Design review of a minibinder against shikimate kinase

The target is shikimate kinase from Cytophagales.

Target sequence: MKIYLIGMPGSGKTTLGREVAAHLAMEFVDLDEKIEAREQKSIPEIFSQHGEPYFRQVESALLHEWAASAKSFVMATGGGAPCFFDGIQAINATGISIFLDESIDELVKRTEKKSGRPLLQTADETELRNRLTTIRQNRLPVYQKASVVLQKADLQAVLKALRM

Starting binder sequence: MPLIELLLLSHIEVKKNGMYENDEKRDEARRMMSRMARENGYPVTPGVLLAFKVVISAADQDDSLSDAYDVLSEIIPHGDPADFEKLPQ

Computed backbone of the complex, before any changes:
């Protein structure tokens, strides 16, 4: 059984993925950690020495390798992993994808220290909102291909969607 | 060193030392990143300060480094310090 968490930066993929994996007694996989292990370099070093196009190639190669394996796991992917080299198709062909569809408002709140208060619009907040909106608009057509879409994702919501 | 790479290294440090646990720790992280940016010739503009908030938040949420990269690359230019004079204020 393969479960993949996908979604925007800041959507909680790693934290929720660990919780789901622990509850189901499944291996938790952080794809970025596997990339670092494969390359024997930190991600900053990979970007510095080889650039983003190389990182995306390694990311895709590892995603496809794990997808093709006989292993069972819960994987947290970087937000780009489904979007490059048709990663979403490899994911959906081999397991269940869960899109953590957090709102832009919630993602902005998570960047601020004092969540739960109405945010005053500042130039900084407006800029962050615009940049996250751009990322989401470019990637949403891919994320929406997920097997499951959750907007208030927690452990119970995932278990319910998986009927477990 | 390009600023985005410096910020990703800062993310590792912020996460390792829990520099997001309270307002004082978050302020310490921002001061550290400001010092590192200035030492490497980068102005600490409002856009760079926003990037620092993104670094701290990503560490607090246990976001992956590639997720941090994606957001940071939308906020700041890649390249030499002179390119940062063109950032939106």
């Amino acid at each position: 059984m393969k479960i993949y968490l996908i979604g925007m930066p800041g959507s909680g993929k790693t934290t929720l993925g660990r919780e789901v994996a622990a509850h189901l007694a499944m291996e938790f996989v952080d794809l970025d950690e596997k990339i670092e292990a494969r390359e024997q370099k930190s991600i900053p070093e990979i970007f510095s020495q080889h650039g983003e196009p190389y990182f995306r190639q390694v990311e895709s190669a590892l995603l496809h390798e794990w997808a093709a394996s006989a292993k069972s796991f819960v994987m947290a992917t970087g937000g780009g992993a489904p979007c490059f080299f048709d990663g979403i198709q490899a994911i959906n062909a081999t397991g269940i994808s869960i899109f953590l569809d957090e709102s832009i408002d919630e993602l902005v709140k998570r960047t601020e220290k004092k969540s739960g208060r109405p945010l005053l619009q500042t130039a900084d907040e407006t800029e962050l909102r615009n940049r996250l909106t751009t990322i989401r608009q470019n990637r949403l057509p891919v994320y929406q291909k997920a097997s499951v879409v959750l907007q208030k994702a927690d452990l119970q919501a995932v278990l319910k969607a998986l009927r477990m | 060193m390009p600023l985005i790479e410096l910020l990703l290294l800062s993310h590792i440090e912020v996460k390792k030392n829990g520099m997001y646990e309270n307002d004082e720790k978050r302020d310490e992280a921002r001061r550290m990143m400001s010092r590192m940016a200035r030492e490497n010739g980068y102005p600490v503009t409002p856009g760079v300060l926003l990037a620092f908030k993104v670094v701290i938040s990503a560490a607090d949420q246990d976001d992956s480094l590639s997720d941090a990269y994606d957001v940071l690359s939308e906020i700041i230019p890649h390249g030499d310090p002179a390119d940062f004079e063109k950032l939106p204020q």

All structures and effects on binding described here come from computational prediction, not from laboratory measurement.

Against the target, the L8V/V71I variant is predicted to perform far worse than the starting baseline. In the binder's first helix, L8 rests on target P44 and F47, whereas the shorter valine reaches only P44, and binder L9 and I12 lose hold of that proline. In the fourth helix, I71 meets the same target residues as V71, P9 and L132. A weakened hydrophobic patch is a plausible cause, though crowding by isoleucine could also contribute.

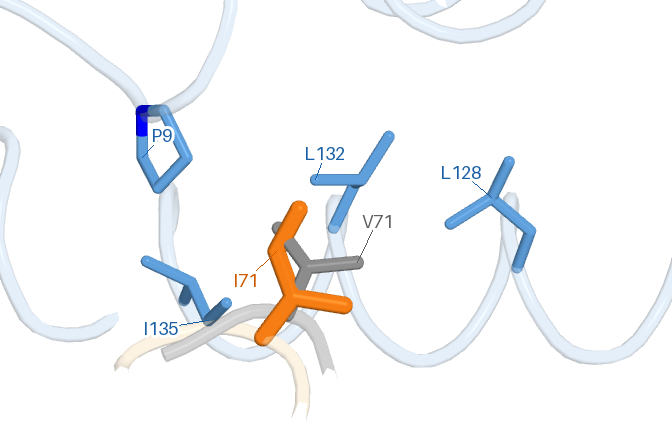
V71I beside target P9, L128, L132 and I135, with the old side chain gray, the new one orange and target residues blue. Only one of the repeated predictions is pictured each time, with dashes for its possible hydrogen bonds; some don't hold up in repeat predictions, and the text doesn't count them.

With D23E/S64V, the binder is expected to bind less tightly. In the second helix, E23 gains a salt bridge and a backbone hydrogen bond with target R117, where D23 has no steady contact. In the loop before the fourth helix, valine cannot replace the hydrogen bond from S64 to target D32 and lies against target T77 instead. Losing that polar contact may outweigh the gain.

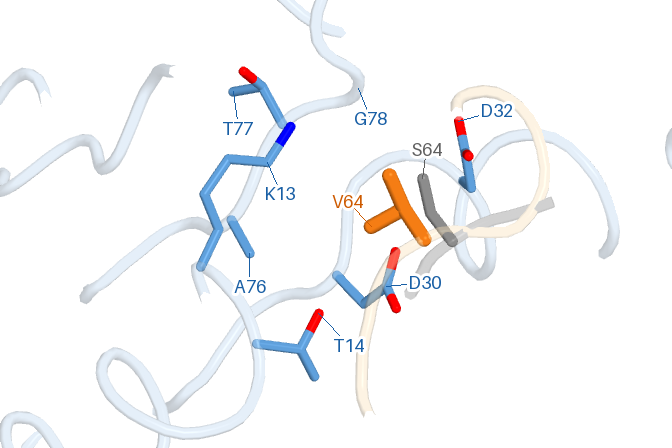
S64V with target D30, D32, A76, T77 and G78.

Modelling P2D/Q61N suggests better binding, and this variant becomes the baseline. Binder position 2 makes no steady contact either way, although neighboring M1 now settles on target P44 and S48. In the third helix, Q61 lies against target R110, while N61 only grazes target T15, R110 and K114. Neither mutation can be credited alone.

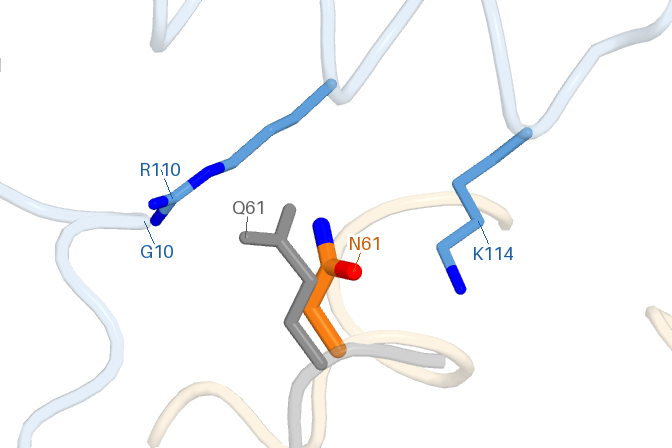
Q61N near target G10, R110 and K114.

Predicted affinity following E74W falls far below the baseline. In the binder's fourth helix, E74 lies along target R131 and I135 and makes a backbone hydrogen bond to R131. Tryptophan trades R131 for target T134, and binder M1 loses its contacts. The bulky ring probably fits poorly against this target helix.

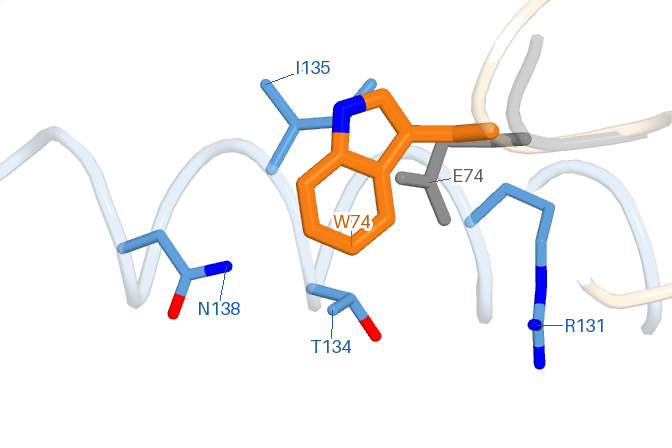
E74W with target R131, T134, I135 and N138.

Calculations indicate that V54A/D70N strongly disfavors complex formation. V54, in the binder's third helix, only brushes target L128, and alanine loses even that. D70, in the fourth, forms salt bridges with target R56 and R139, which asparagine reduces to hydrogen bonds. The lost charge pairing is a likely cost, even with repulsion from target E52 relieved, but V54A may share responsibility.

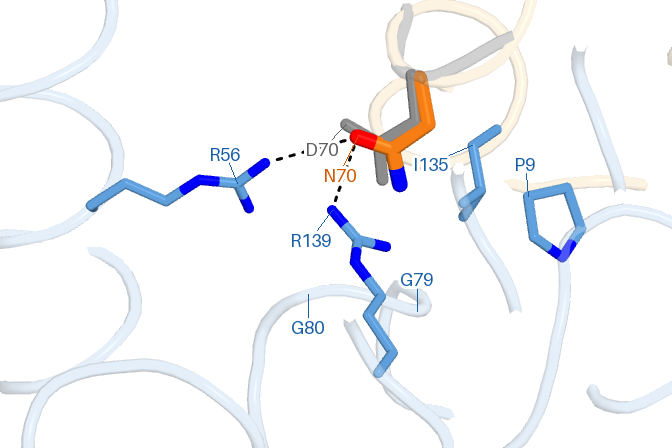
D70N with target P9, R56, G79, G80, I135 and R139.

The D60N/I75K variant is predicted to perform far worse than the baseline. In the binder's third helix, N60 replaces a salt bridge to target K114 with a hydrogen bond to its backbone. In the fourth, I75 lightly touches target L128 and R131, while lysine finds no steady partner. Both mutations make the binder more positive near basic target residues, which may hurt, but the whole binder also shifts, obscuring the cause.

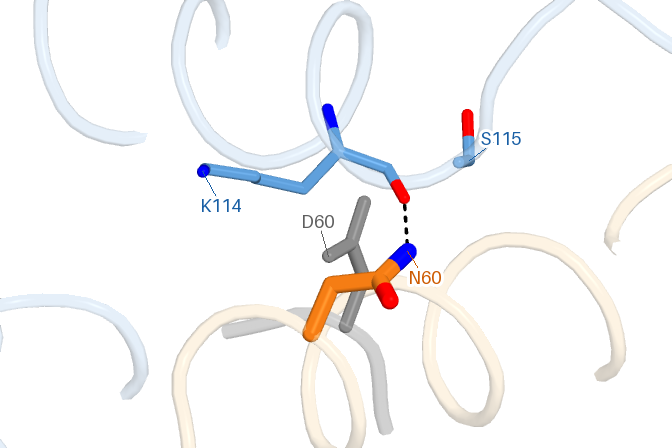
D60N beside target K114 and S115.

With P77E, the binder is expected to bind more tightly, and the mutation joins the baseline. Neither residue makes steady target contact from this spot in the fourth helix, so the effect is presumably indirect: replacing proline may regularize the helix. Binder E74 gains a salt bridge to target R131 and contact with T134, and binder D23 bonds to the backbone of target R117. The contacts of binder M1 disappear, suggesting they are dispensable.

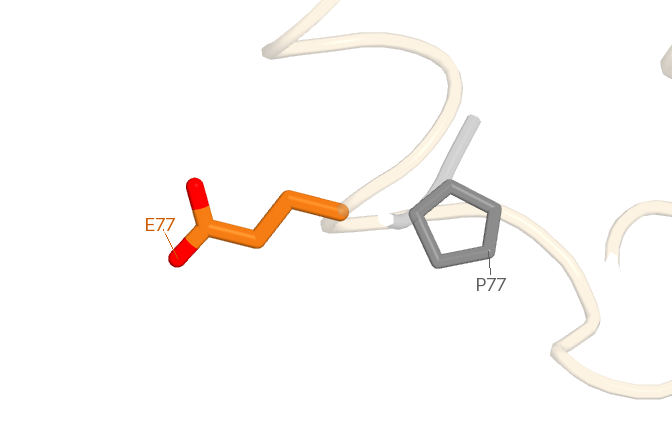
P77E, with no target residue close enough to be drawn.

Modelling D62N/L65F suggests poorer binding. Neutralizing the binder's loop residue D62 removes its salt bridge to target R18. At the start of the fourth helix, F65 keeps leucine's contact with target I43 and adds P44, but loses the backbone hydrogen bond to target D32. Either polar loss could explain the decline.

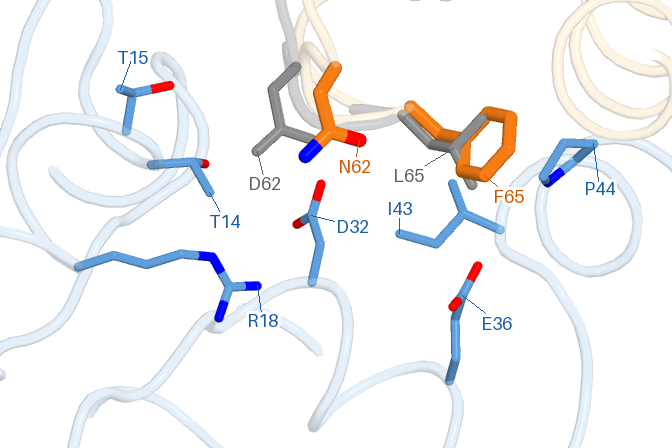
D62N/L65F with target T14, T15, R18, D32, E36, I43 and P44.

Computed affinity following L50W/D62E drops sharply. Binder E62 preserves the salt bridge to target R18 and adds a hydrogen bond to T15. In the third helix, W50 touches target L128 as well as leucine's partners, D124 and E127. Elsewhere, binder K53 loses target L120 and binder E74 loses T134. The contacts do not readily explain so large a drop, though the bigger side chains may strain the fit.

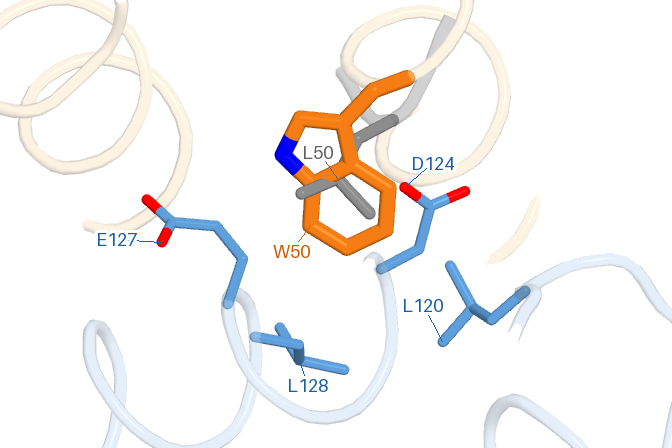
L50W against target L120, D124, E127 and L128.

Calculations indicate that E74S is about neutral for complex formation, and it is not carried forward. Serine still touches target R131 but gives up the salt bridge and the contacts with target T134 and I135, while binder H78 gains a hydrogen bond to R131. Alongside E74W, this suggests that the position tolerates a small side chain better than a bulky one.

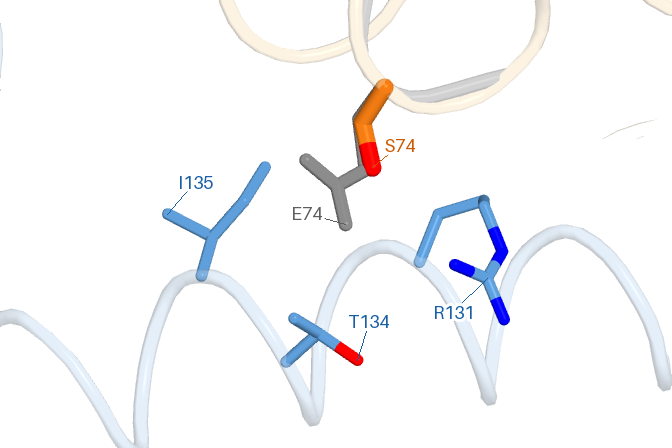
E74S with target R131, T134 and I135.

The D70N/G79M variant is predicted to perform worse than the baseline. Binder N70 again exchanges salt bridges to target R56 and R139 for hydrogen bonds. Just past the fourth helix, M79 leans on target E127, which glycine hardly reaches. Both variants containing D70N decline, which points to the charge mattering, although neither tests it alone.

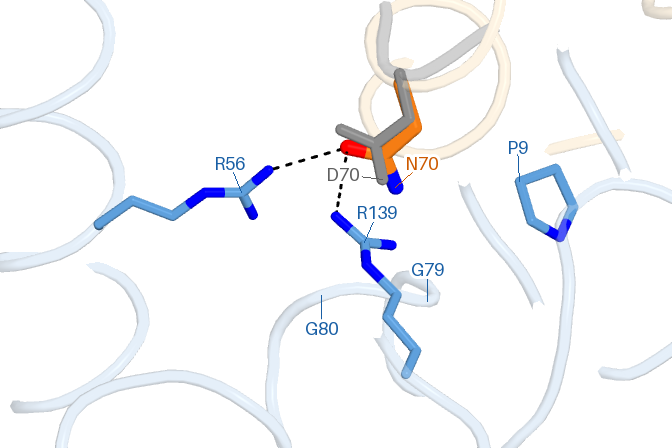
D70N near target P9, R56, G79, G80 and R139.

With D23W, the binder is expected to bind about as tightly, so the baseline stands. Tryptophan still lies against target R117 but lacks the aspartate's salt bridge, hydrogen bond and contact with target G116. These interactions may contribute little, or the ring's contact with arginine may compensate.

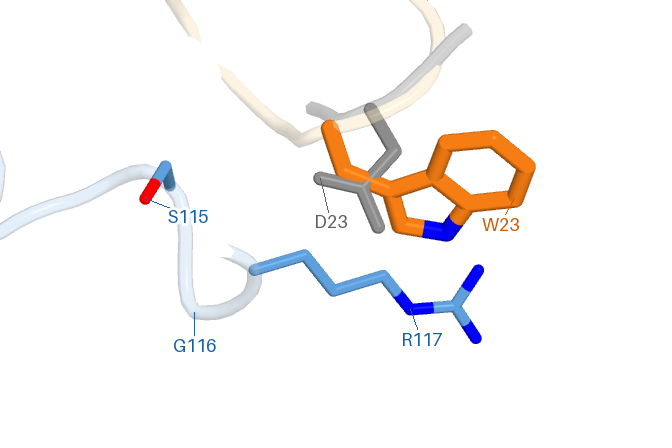
D23W beside target S115, G116 and R117.

Modelling R26A suggests essentially unchanged binding, and the baseline keeps arginine. R26, in the binder's second helix, rests on target S115, which alanine only skims. Binder D23 also lets go of target R117, reinforcing the impression that this helix's contacts are peripheral.

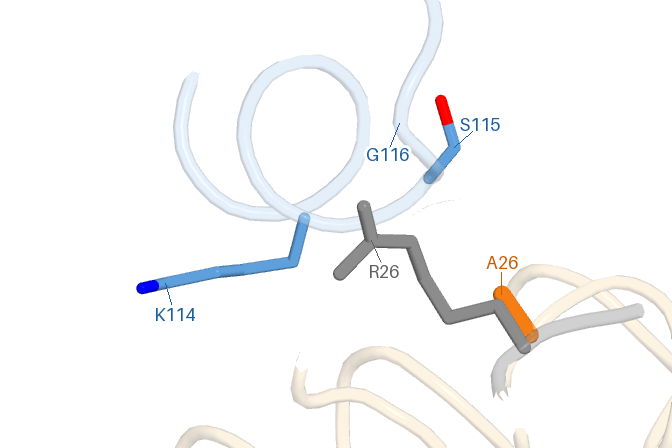
R26A with target K114, S115 and G116.

Predicted affinity following L9E/K53Q is roughly maintained, and the baseline stays. In the binder's first helix, E9 touches target P44 as leucine does. In the third, Q53 keeps target L119 but loses L120, and binder D23 again releases target R117. The outer carbons of these polar side chains may supply enough nonpolar contact.

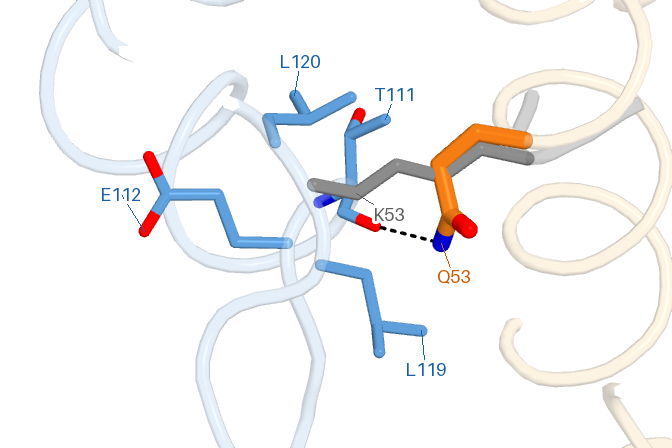
K53Q near target T111, E112, L119 and L120.

Calculations indicate that S64Q is about neutral for complex formation, and it is not adopted. Binder Q64 gives up serine's hydrogen bond to target D32 but reaches further, bonding to target D30 and the backbone of A76 and G78. Unlike valine, it can still hydrogen bond in this polar site, which may explain why it is tolerated.

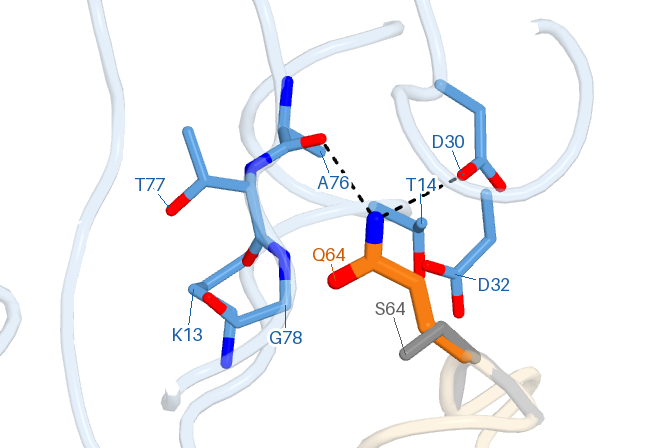
S64Q with target D30, D32, A76, T77 and G78.

The best design overall is P2D/Q61N/P77E, predicted to bind far better than the start, with a confidently modelled interface.

Final binder sequence: MDLIELLLLSHIEVKKNGMYENDEKRDEARRMMSRMARENGYPVTPGVLLAFKVVISAADNDDSLSDAYDVLSEIIEHGDPADFEKLPQ

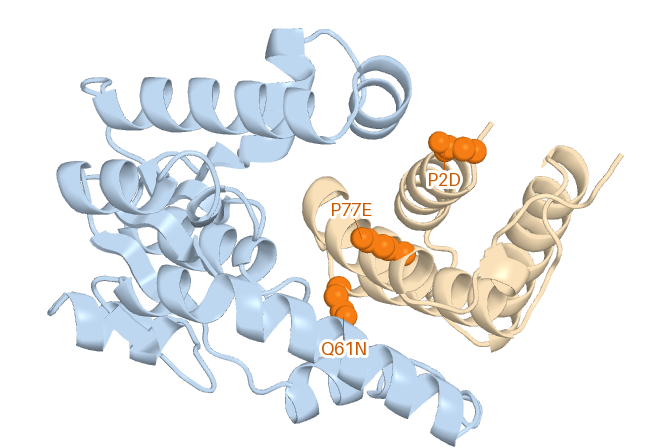
The whole final complex, with the target pale blue, the binder pale orange and the side chains that differ from the start as orange spheres.

The predictions favor a binder that meets the target's basic residues with acidic ones: D70 for target R56 and R139, D67 for K13, D62 for R18 and D60 for K114. They also favor a hydrogen-bonding side chain at binder position 64, with L65 and S66 bonding to target D32. Nonpolar contact comes from binder L8 and I12 on target P44, and binder V71 on target P9 and L132. Much of this rests on paired mutations, and I12, S66 and D67 are untested.

Binder positions 9, 23, 26 and 53 look permissive, and glutamate is favored over proline at 77. The predictions argue against tryptophan at 74 and, less conclusively, against tryptophan at 50, valine at 8 or 64, and neutralizing the aspartates at 60, 62 or 70.